# Replacements in a minibinder against transcription initiation factor IIB

The starting design was a 66-residue minibinder whose strands and loops lay against helices of transcription initiation factor IIB from Halococcus morrhuae.

Target sequence: MAEALDVLETIAKRLDLGREAREQTVEVYVEAALSNLPDGRSTELTVAAAIVHGTRASGEPRPSGCIAESAAVEADSLHRVSNFLSRELDRPVVFCPPEDYLEYLSGELQLDTSTVAGAEQMLGAIDGSVLAGKDPVGFAGAALYLAAGGEVTQREIARITGITTETLRVRVRDCRTAEEVS

Starting binder: MELIPVKKNKYGEHAFILKDDDGDIKKAFIISDKLDKVKLPFNNQSGYIEFSDFTEEEKKLIRKAL

Predicted structure:
Amino acid sequence: MAEALDVLETIAKRLDLGREAREQTVEVYVEAALSNLPDGRSTELTVAAAIVHGTRASGEPRPSGCIAESAAVEADSLHRVSNFLSRELDRPVVFCPPEDYLEYLSGELQLDTSTVAGAEQMLGAIDGSVLAGKDPVGFAGAALYLAAGGEVTQREIARITGITTETLRVRVRDCRTAEEVS
Amino acid sequence: MELIPVKKNKYGEHAFILKDDDGDIKKAFIISDKLDKVKLPFNNQSGYIEFSDFTEEEKKLIRKAL
Repeated sequence: MAEALDVLETIAKRLDLGREAREQTVEVYVEAALSNLPDGRSTELTVAAAIVHGTRASGEPRPSGCIAESAAVEADSLHRVSNFLSRELDRPVVFCPPEDYLEYLSGELQLDTSTVAGAEQMLGAIDGSVLAGKDPVGFAGAALYLAAGGEVTQREIARITGITTETLRVRVRDCRTAEEVS
Repeated sequence: MELIPVKKNKYGEHAFILKDDDGDIKKAFIISDKLDKVKLPFNNQSGYIEFSDFTEEEKKLIRKAL
């Protein structure tokens, strides 16, 4: 009788997921269940992994650290199960550029639309070779930090995103370098 | 109310999403071609319910989809 839609709803509310992200998440989850992929894993972990896929597919991504925290699961476990679902369902995790994270992060950091616009402009100046192979959340956080002009600290952004302060410092430097060259 | 097919496996099991009139997800489930078992997949211990547990409107949608 277990109705795990309540688990999904609880996590979805914490992450402020829209209707399309929720629908894509449920699609991934029932497909996984059809293939018996939960197989002894916690409901929270499997739902969280489905959220990684569903939020990316809808273009409304959330940092994986935020998903892990909202589901009360370990980030490494979330990464492993997300990749497992990708392989078993033949469903690659959709890439989302840094700009796609700005709406969620700005809401969490209580930053206004002018700050978001500034961050978008900074991200647009970053060369693709700098972005390649790196977590887009770091660039999104760095751009918001610089655009916010002192309204938030790097530590606050690292805490919310789950990115280390060390990584965030490097991304801030990357954004500053791109701005100077442009 | 709308029934959305998600996927069918090689064993004749179908994954469905049922939306209410507002477009919100009401149920998500797996059901066989033979309508003999309904699996609710959202826990590690997936519960089973019977086809008779659906409303008549839901049953009509499911039969039409199969």

Binder Ala15, Ile17, Ile25, Ile30 and Phe42 covered a largely nonpolar target surface that included Leu5, Val26, Val30 and Leu34. Around it, binder Lys7, Lys19 and Asp24 formed salt bridges with target Glu31, Glu23 and Arg19, respectively. All structures and outcomes here were computed, with the predicted interface as the basis for comparison; none was measured.

Each mutant was made from the running best, compared with it, and carried forward only where stated. Replacements always refer to the binder.

## 1. Val6 to His and Lys26 to Ile

Val6 rested against target Glu27, while Lys26 had no stable contact. The mutant ranked lower. His6 added a hydrogen bond to that glutamate's backbone and Ile26 grazed target Leu5, but binder Lys7 lost its packing against target Leu34, possibly outweighing those gains.

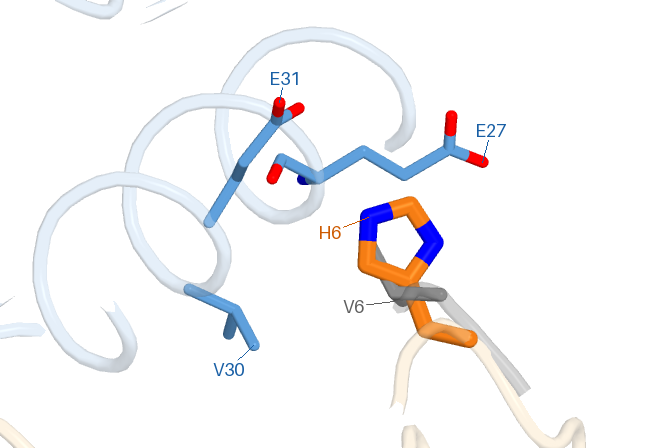
Val6 to His near target Glu27, Val30 and Glu31, with the old side chain gray, the new one orange and target residues blue. The close-ups each come from a single predicted structure, whose polar contacts are dashed; the text counts only contacts that most of the models share.

## 2. Asp24 to Trp and Leu40 to Gln

Asp24 paired with target Arg19, and Leu40 made no lasting contact. The ranking was essentially unchanged. Trp24 lay against the arginine, while Gln40 stayed unengaged. Aromatic packing, with new contacts from binder Pro41 and Asn44, may have offset the lost salt bridge.

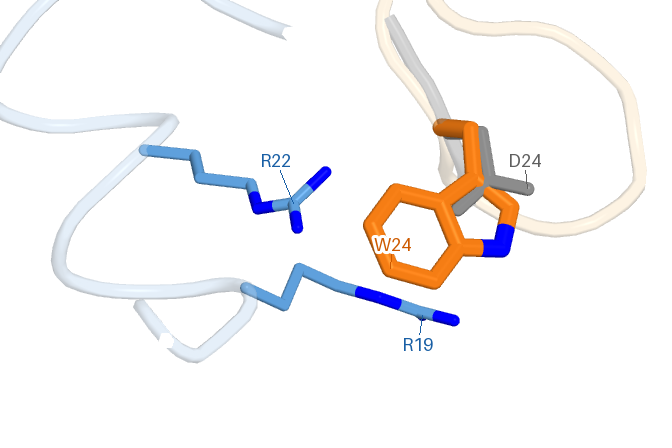
Asp24 to Trp beside target Arg19 and Arg22.

## 3. Asn9 to Trp and Ile30 to Phe

Both original residues touched target Leu34, and Ile30 also met target Ala33. The pair was computed to be strongly unfavorable. No reliable binding arrangement emerged, perhaps because one or both rings crowded the helix.

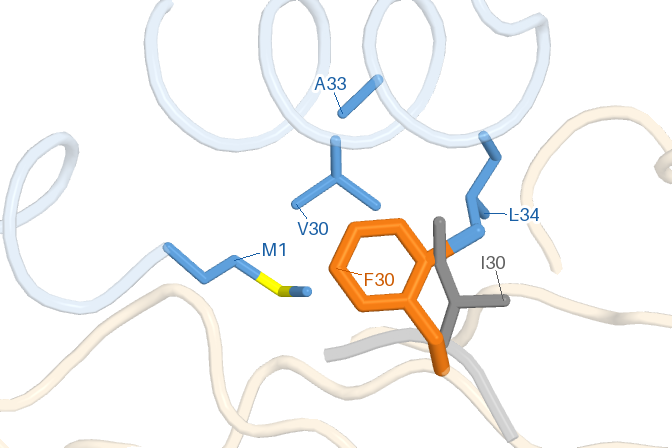
Ile30 to Phe near target Val30, Ala33 and Leu34.

## 4. Pro41 to Lys and Asn43 to Arg

Pro41 contacted target Ala33 and hydrogen-bonded through its backbone to target Tyr29; Asn43 brushed target Glu3 and Ala4. The mutant ranked about level. Lys41 hydrogen-bonded to target Asn36 instead and Arg43 remained peripheral, so neither new charge found a salt bridge.

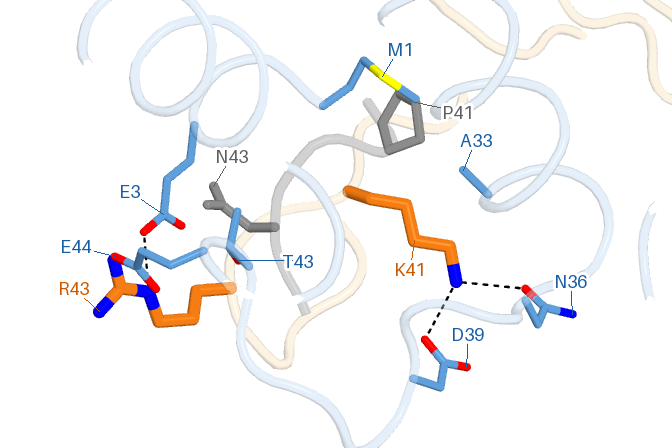
Pro41 to Lys and Asn43 to Arg near target Glu3, Ala33, Asn36 and Thr43.

## 5. Ala15 to Ile

Ala15, on the second strand, sat against target Val30 and Leu34. This single replacement ranked far lower, and the complex could not be modelled with confidence. A branched side chain probably needed more room than the space between strand and helix allowed.

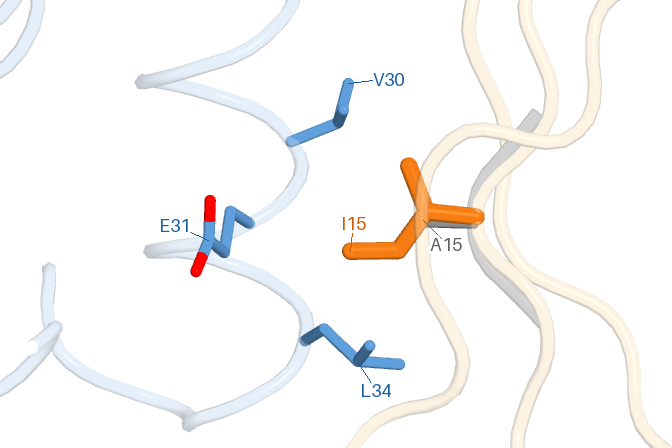
Ala15 to Ile, laid onto the earlier design's pose, with target Val30, Glu31 and Leu34.

## 6. Ile4 to Lys and Asn43 to Gly

Ile4 had no persistent partner, and Asn43 only skimmed target Glu3 and Ala4. The mutant was predicted to bind more tightly and became the running best. Lys4 formed salt bridges with target Glu23 and Glu27, while Gly43 lightly touched target Tyr29 and Thr43. Charge pairing along the acidic helix was the likelier cause, although neither replacement was tested alone.

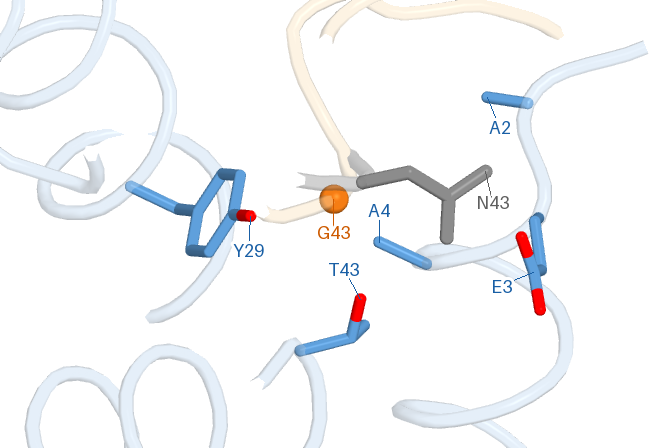
Asn43 to Gly near target Glu3, Ala4, Tyr29 and Thr43.

## 7. Asn44 to Trp

Asn44 made glancing contact with target Arg41, Ser42 and Thr43. The replacement was computed to be neutral. Trp44 found no stable partner, so its large ring apparently added nothing to this interface.

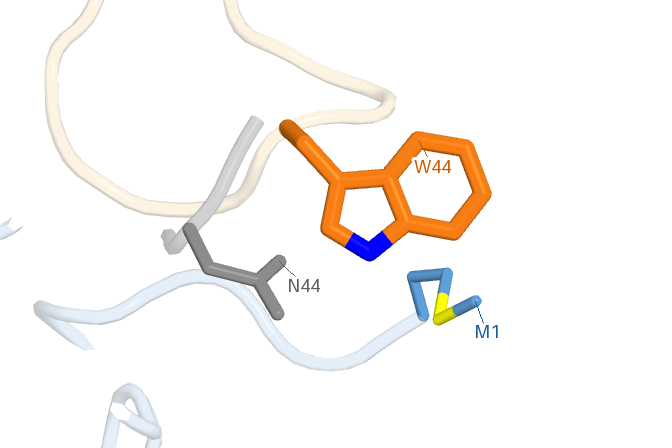
Asn44 to Trp near target Met1, with the old binder laid onto the new pose.

## 8. Asp24 to Glu, Phe42 to Gln and Gly43 to Asn

Asp24 paired with target Arg19, and Gly43 was peripheral. Phe42 lay among target Ala4, Leu5, Val26, Tyr29 and Val30, with a backbone hydrogen bond to that alanine. The ranking hardly moved. Glu24 bridged target Arg19 and Arg22, Asn43 bonded to the backbone of target Arg41, and Gln42 left the nonpolar patch. Either the polar gains compensated, or Phe42 was worth less than its contacts suggested.

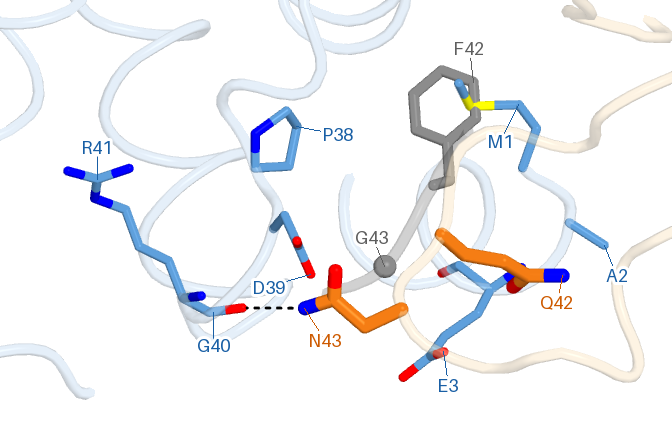
Phe42 to Gln and Gly43 to Asn near target Ala2, Glu3 and Arg41.

## 9. Asp22 to Asn and Gly23 to Asn

The Asp22 backbone hydrogen-bonded to target Arg19, which Gly23 just reached. Predicted binding stayed much the same. The backbone bond passed to Asn23, which probably made this an even exchange.

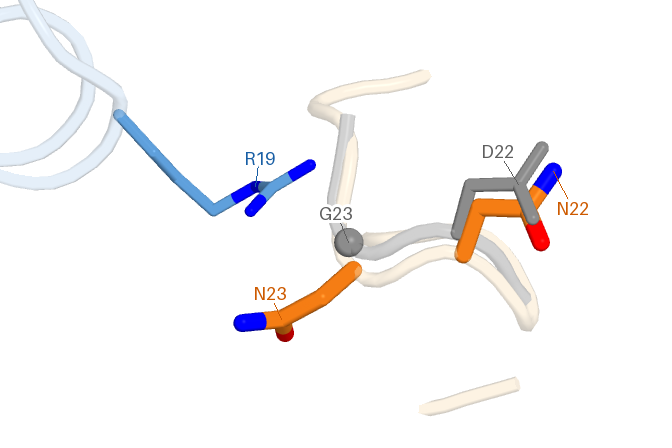
Asp22 to Asn and Gly23 to Asn beside target Arg19.

## 10. Asp24 to Tyr, Ala28 to Glu and Asn44 to His

Asp24 paired with target Arg19, Ala28 grazed target Leu5, Val26 and Val30, and Asn44 brushed the target's Arg41 region. The combination was computed to be unfavorable. Tyr24 rested on the arginine, His44 skimmed target Met1, and Glu28 pressed against both valines. Burying a carboxylate against nonpolar side chains was a plausible cost, though it was not isolated.

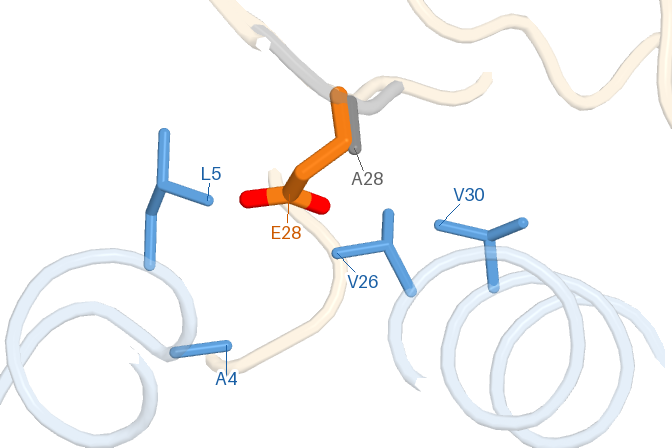
Ala28 to Glu among target Ala4, Leu5, Val26 and Val30.

## 11. Ile30 to Phe and Leu40 to Thr

Ile30 contacted target Ala33 and Leu34, while Leu40 marginally touched target Ala2. The mutant ranked far lower, and its placement on the target was uncertain. Phe30 was shared with mutant 3, pointing to its bulk as the likely problem, although it was never tried alone.

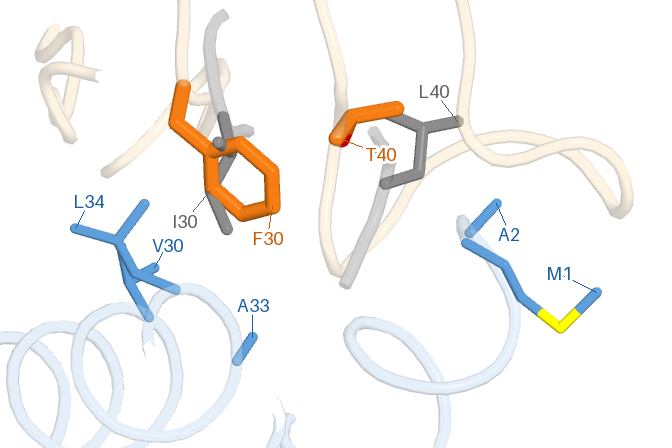
Ile30 to Phe and Leu40 to Thr near target Ala2, Ala33 and Leu34.

## 12. Phe42 to Ala

Phe42 occupied the patch formed by target Ala4, Leu5, Val26, Tyr29 and Val30. Removing its ring was computed to be favorable, and the mutant became the running best. Ala42 touched target Met1, Ala4, Tyr29 and Thr43 only lightly. These contacts did not explain the gain, but it agreed with mutant 8 in suggesting that the ring was dispensable.

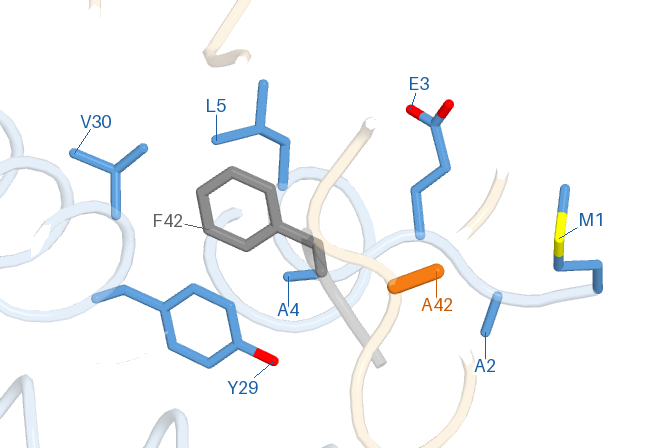
Phe42 to Ala near target Ala4, Leu5, Tyr29 and Val30.

## 13. Asn44 to Trp, Gln45 to Leu and Glu50 to Ser

Asn44 skimmed the target around Pro38 to Thr43; Gln45 and Glu50 had no regular partners. This mutant was predicted to bind more weakly. Trp44 settled on target Ala33, away from the vacated patch, and the other new residues stayed unengaged. Loss of the hydrogen bond from binder Lys39 to target Asn36 may have contributed.

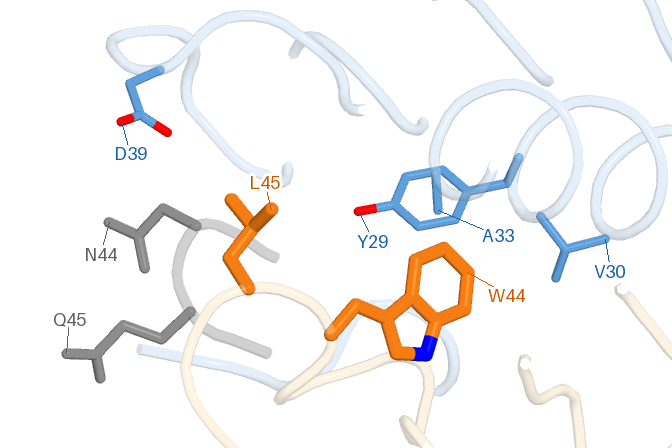
Asn44 to Trp and Gln45 to Leu near target Tyr29, Val30 and Ala33, with the old binder laid onto the new pose.

## 14. Asp24 to Gly, Asn44 to Trp and Tyr48 to Glu

Asp24 paired with target Arg19, Asn44 lay loosely near target Arg41, and Tyr48 had no stable contact. The mutant ranked higher and was carried forward.

The binder moved on the target. Trp44 nestled among target Ala4, Leu5, Leu8, Val26 and Tyr29, forming backbone hydrogen bonds with the first two, while Gly24 and Glu48 held no contacts. Binder Lys4, Val6 and Pro41 gained packing, Ala15 and Ile30 lost some, and Lys39 lost its hydrogen bond. Filling the nonpolar patch probably helped, but mutants 7 and 13 suggested that Trp44 reached it only with suitable accompanying replacements.

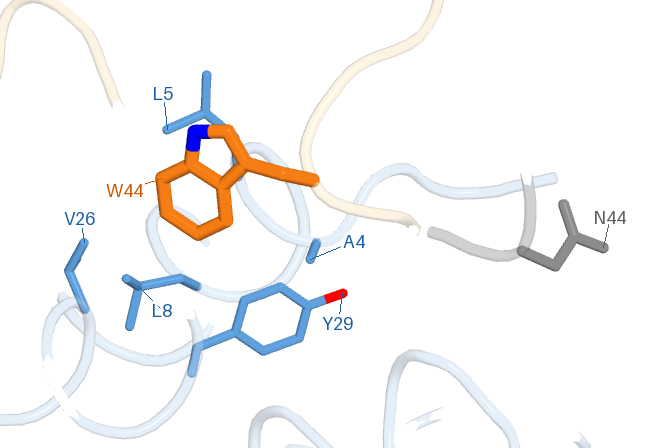
Asn44 to Trp among target Ala4, Leu5, Leu8, Val26 and Tyr29, with the old binder laid onto the new pose.

## 15. Ile31 to Leu and Ala42 to Ser

Ile31 had no lasting target contact, and the Ala42 backbone hydrogen-bonded to target Tyr29. Predicted binding was much weaker. Ser42 kept that bond and Leu31 stayed unengaged, but binder Lys4, Val6 and Pro41 lost their recently gained packing. Despite some new contacts elsewhere, this suggested an indirect disturbance of the fit.

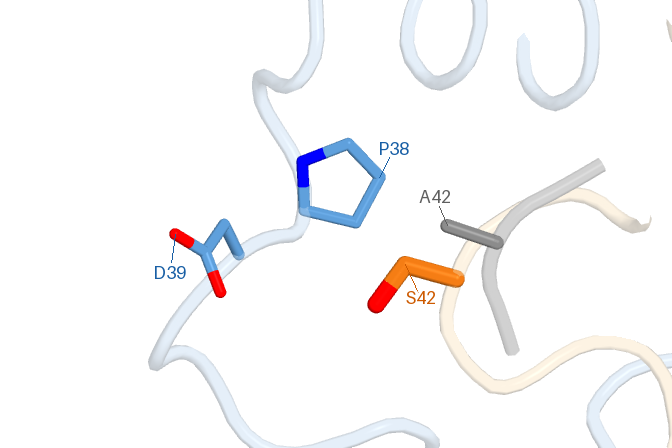
Ala42 to Ser near target Pro38 and Asp39.

## 16. Gly24 to Asp and Lys34 to Asp

Neither original residue held a stable contact with the target. The mutant ranked higher and became the running best. Asp24 restored the salt bridge with target Arg19, while Asp34 found no partner. The bridge was the more evident explanation, though earlier mutants had tolerated its loss.

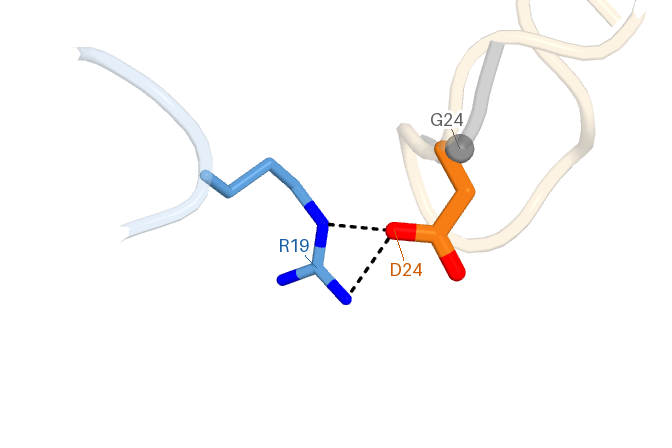
Gly24 to Asp beside target Arg19.

## 17. Pro41 to Asn and Trp44 to Phe

Pro41 rested on target Val30, and Trp44 filled the patch around target Leu5, Leu8 and Val26. The pair was computed to be highly unfavorable. Asn41 turned to target Glu3 and Leu5, while Phe44 retained only target Tyr29 and lost the backbone bonds. Binder Ala42 and Gln45 also lost contacts. The smaller ring, the loss of proline's rigidity, or both probably unseated the loop.

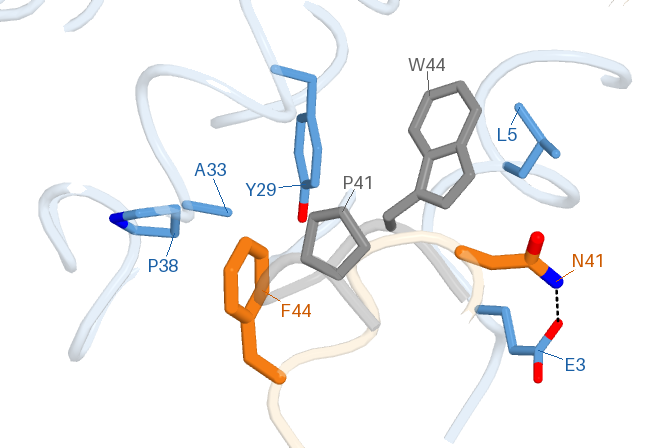
Pro41 to Asn and Trp44 to Phe near target Glu3, Leu5 and Tyr29, with the old binder laid onto the new pose.

## 18. Ala15 to Val, Gly23 to Tyr and Ser46 to Ala

Ala15 grazed target Val30 and Leu34, Gly23 brushed target Arg19, and Ser46 hydrogen-bonded to target Glu3. The mutant ranked far lower and yielded no dependable model of the complex. Crowding by Val15 would fit mutant 5, although the other replacements could have contributed.

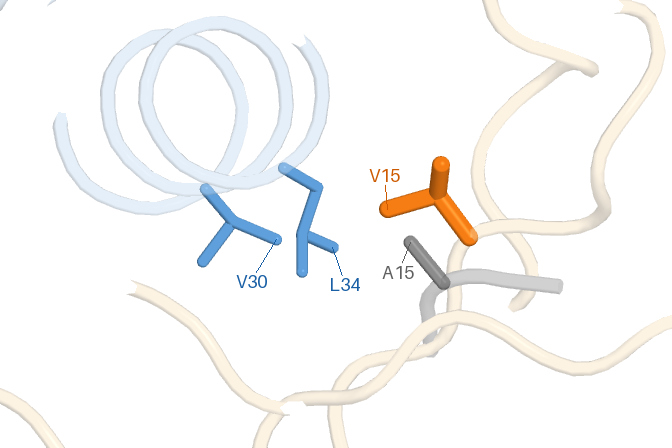
Ala15 to Val beside target Val30 and Leu34.

## The final design and what the predictions favored

Mutant 16 was the overall best, ranking far above the start with a confidently predicted interface. It carried Ile4 to Lys, Lys34 to Asp, Phe42 to Ala, Asn43 to Gly, Asn44 to Trp and Tyr48 to Glu.

Final binder: MELKPVKKNKYGEHAFILKDDDGDIKKAFIISDDLDKVKLPAGWQSGEIEFSDFTEEEKKLIRKAL

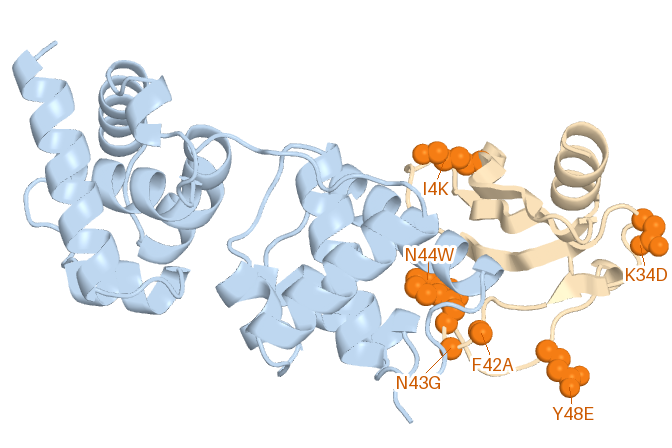
The final complex, with the target pale blue, the binder pale orange and side chains that differ from the start as orange spheres.

The predictions favored a large aromatic side chain, binder Trp44, in the patch around target Leu5, Leu8, Val26 and Tyr29. Its loop kept Pro41, small residues at 42 and 43, and Ser46, and hydrogen-bonded to target Glu3, Ala4, Leu5 and Tyr29. Aliphatic binder Val6, Ile17, Ile25 and Ile30 covered the helix from target Glu23 to Leu34. Complementary charges lined the edge: binder Lys4, Lys7 and Lys19 against target Glu23, Glu27 and Glu31, and, less strictly, binder Asp24 against target Arg19.

The predictions disfavored branched side chains at binder position 15 and, less directly, a ring at 30 or an acid at 28. Even conservative-looking combinations involving the loop around Trp44 ranked far lower, so the predictions favored leaving it intact once it was seated.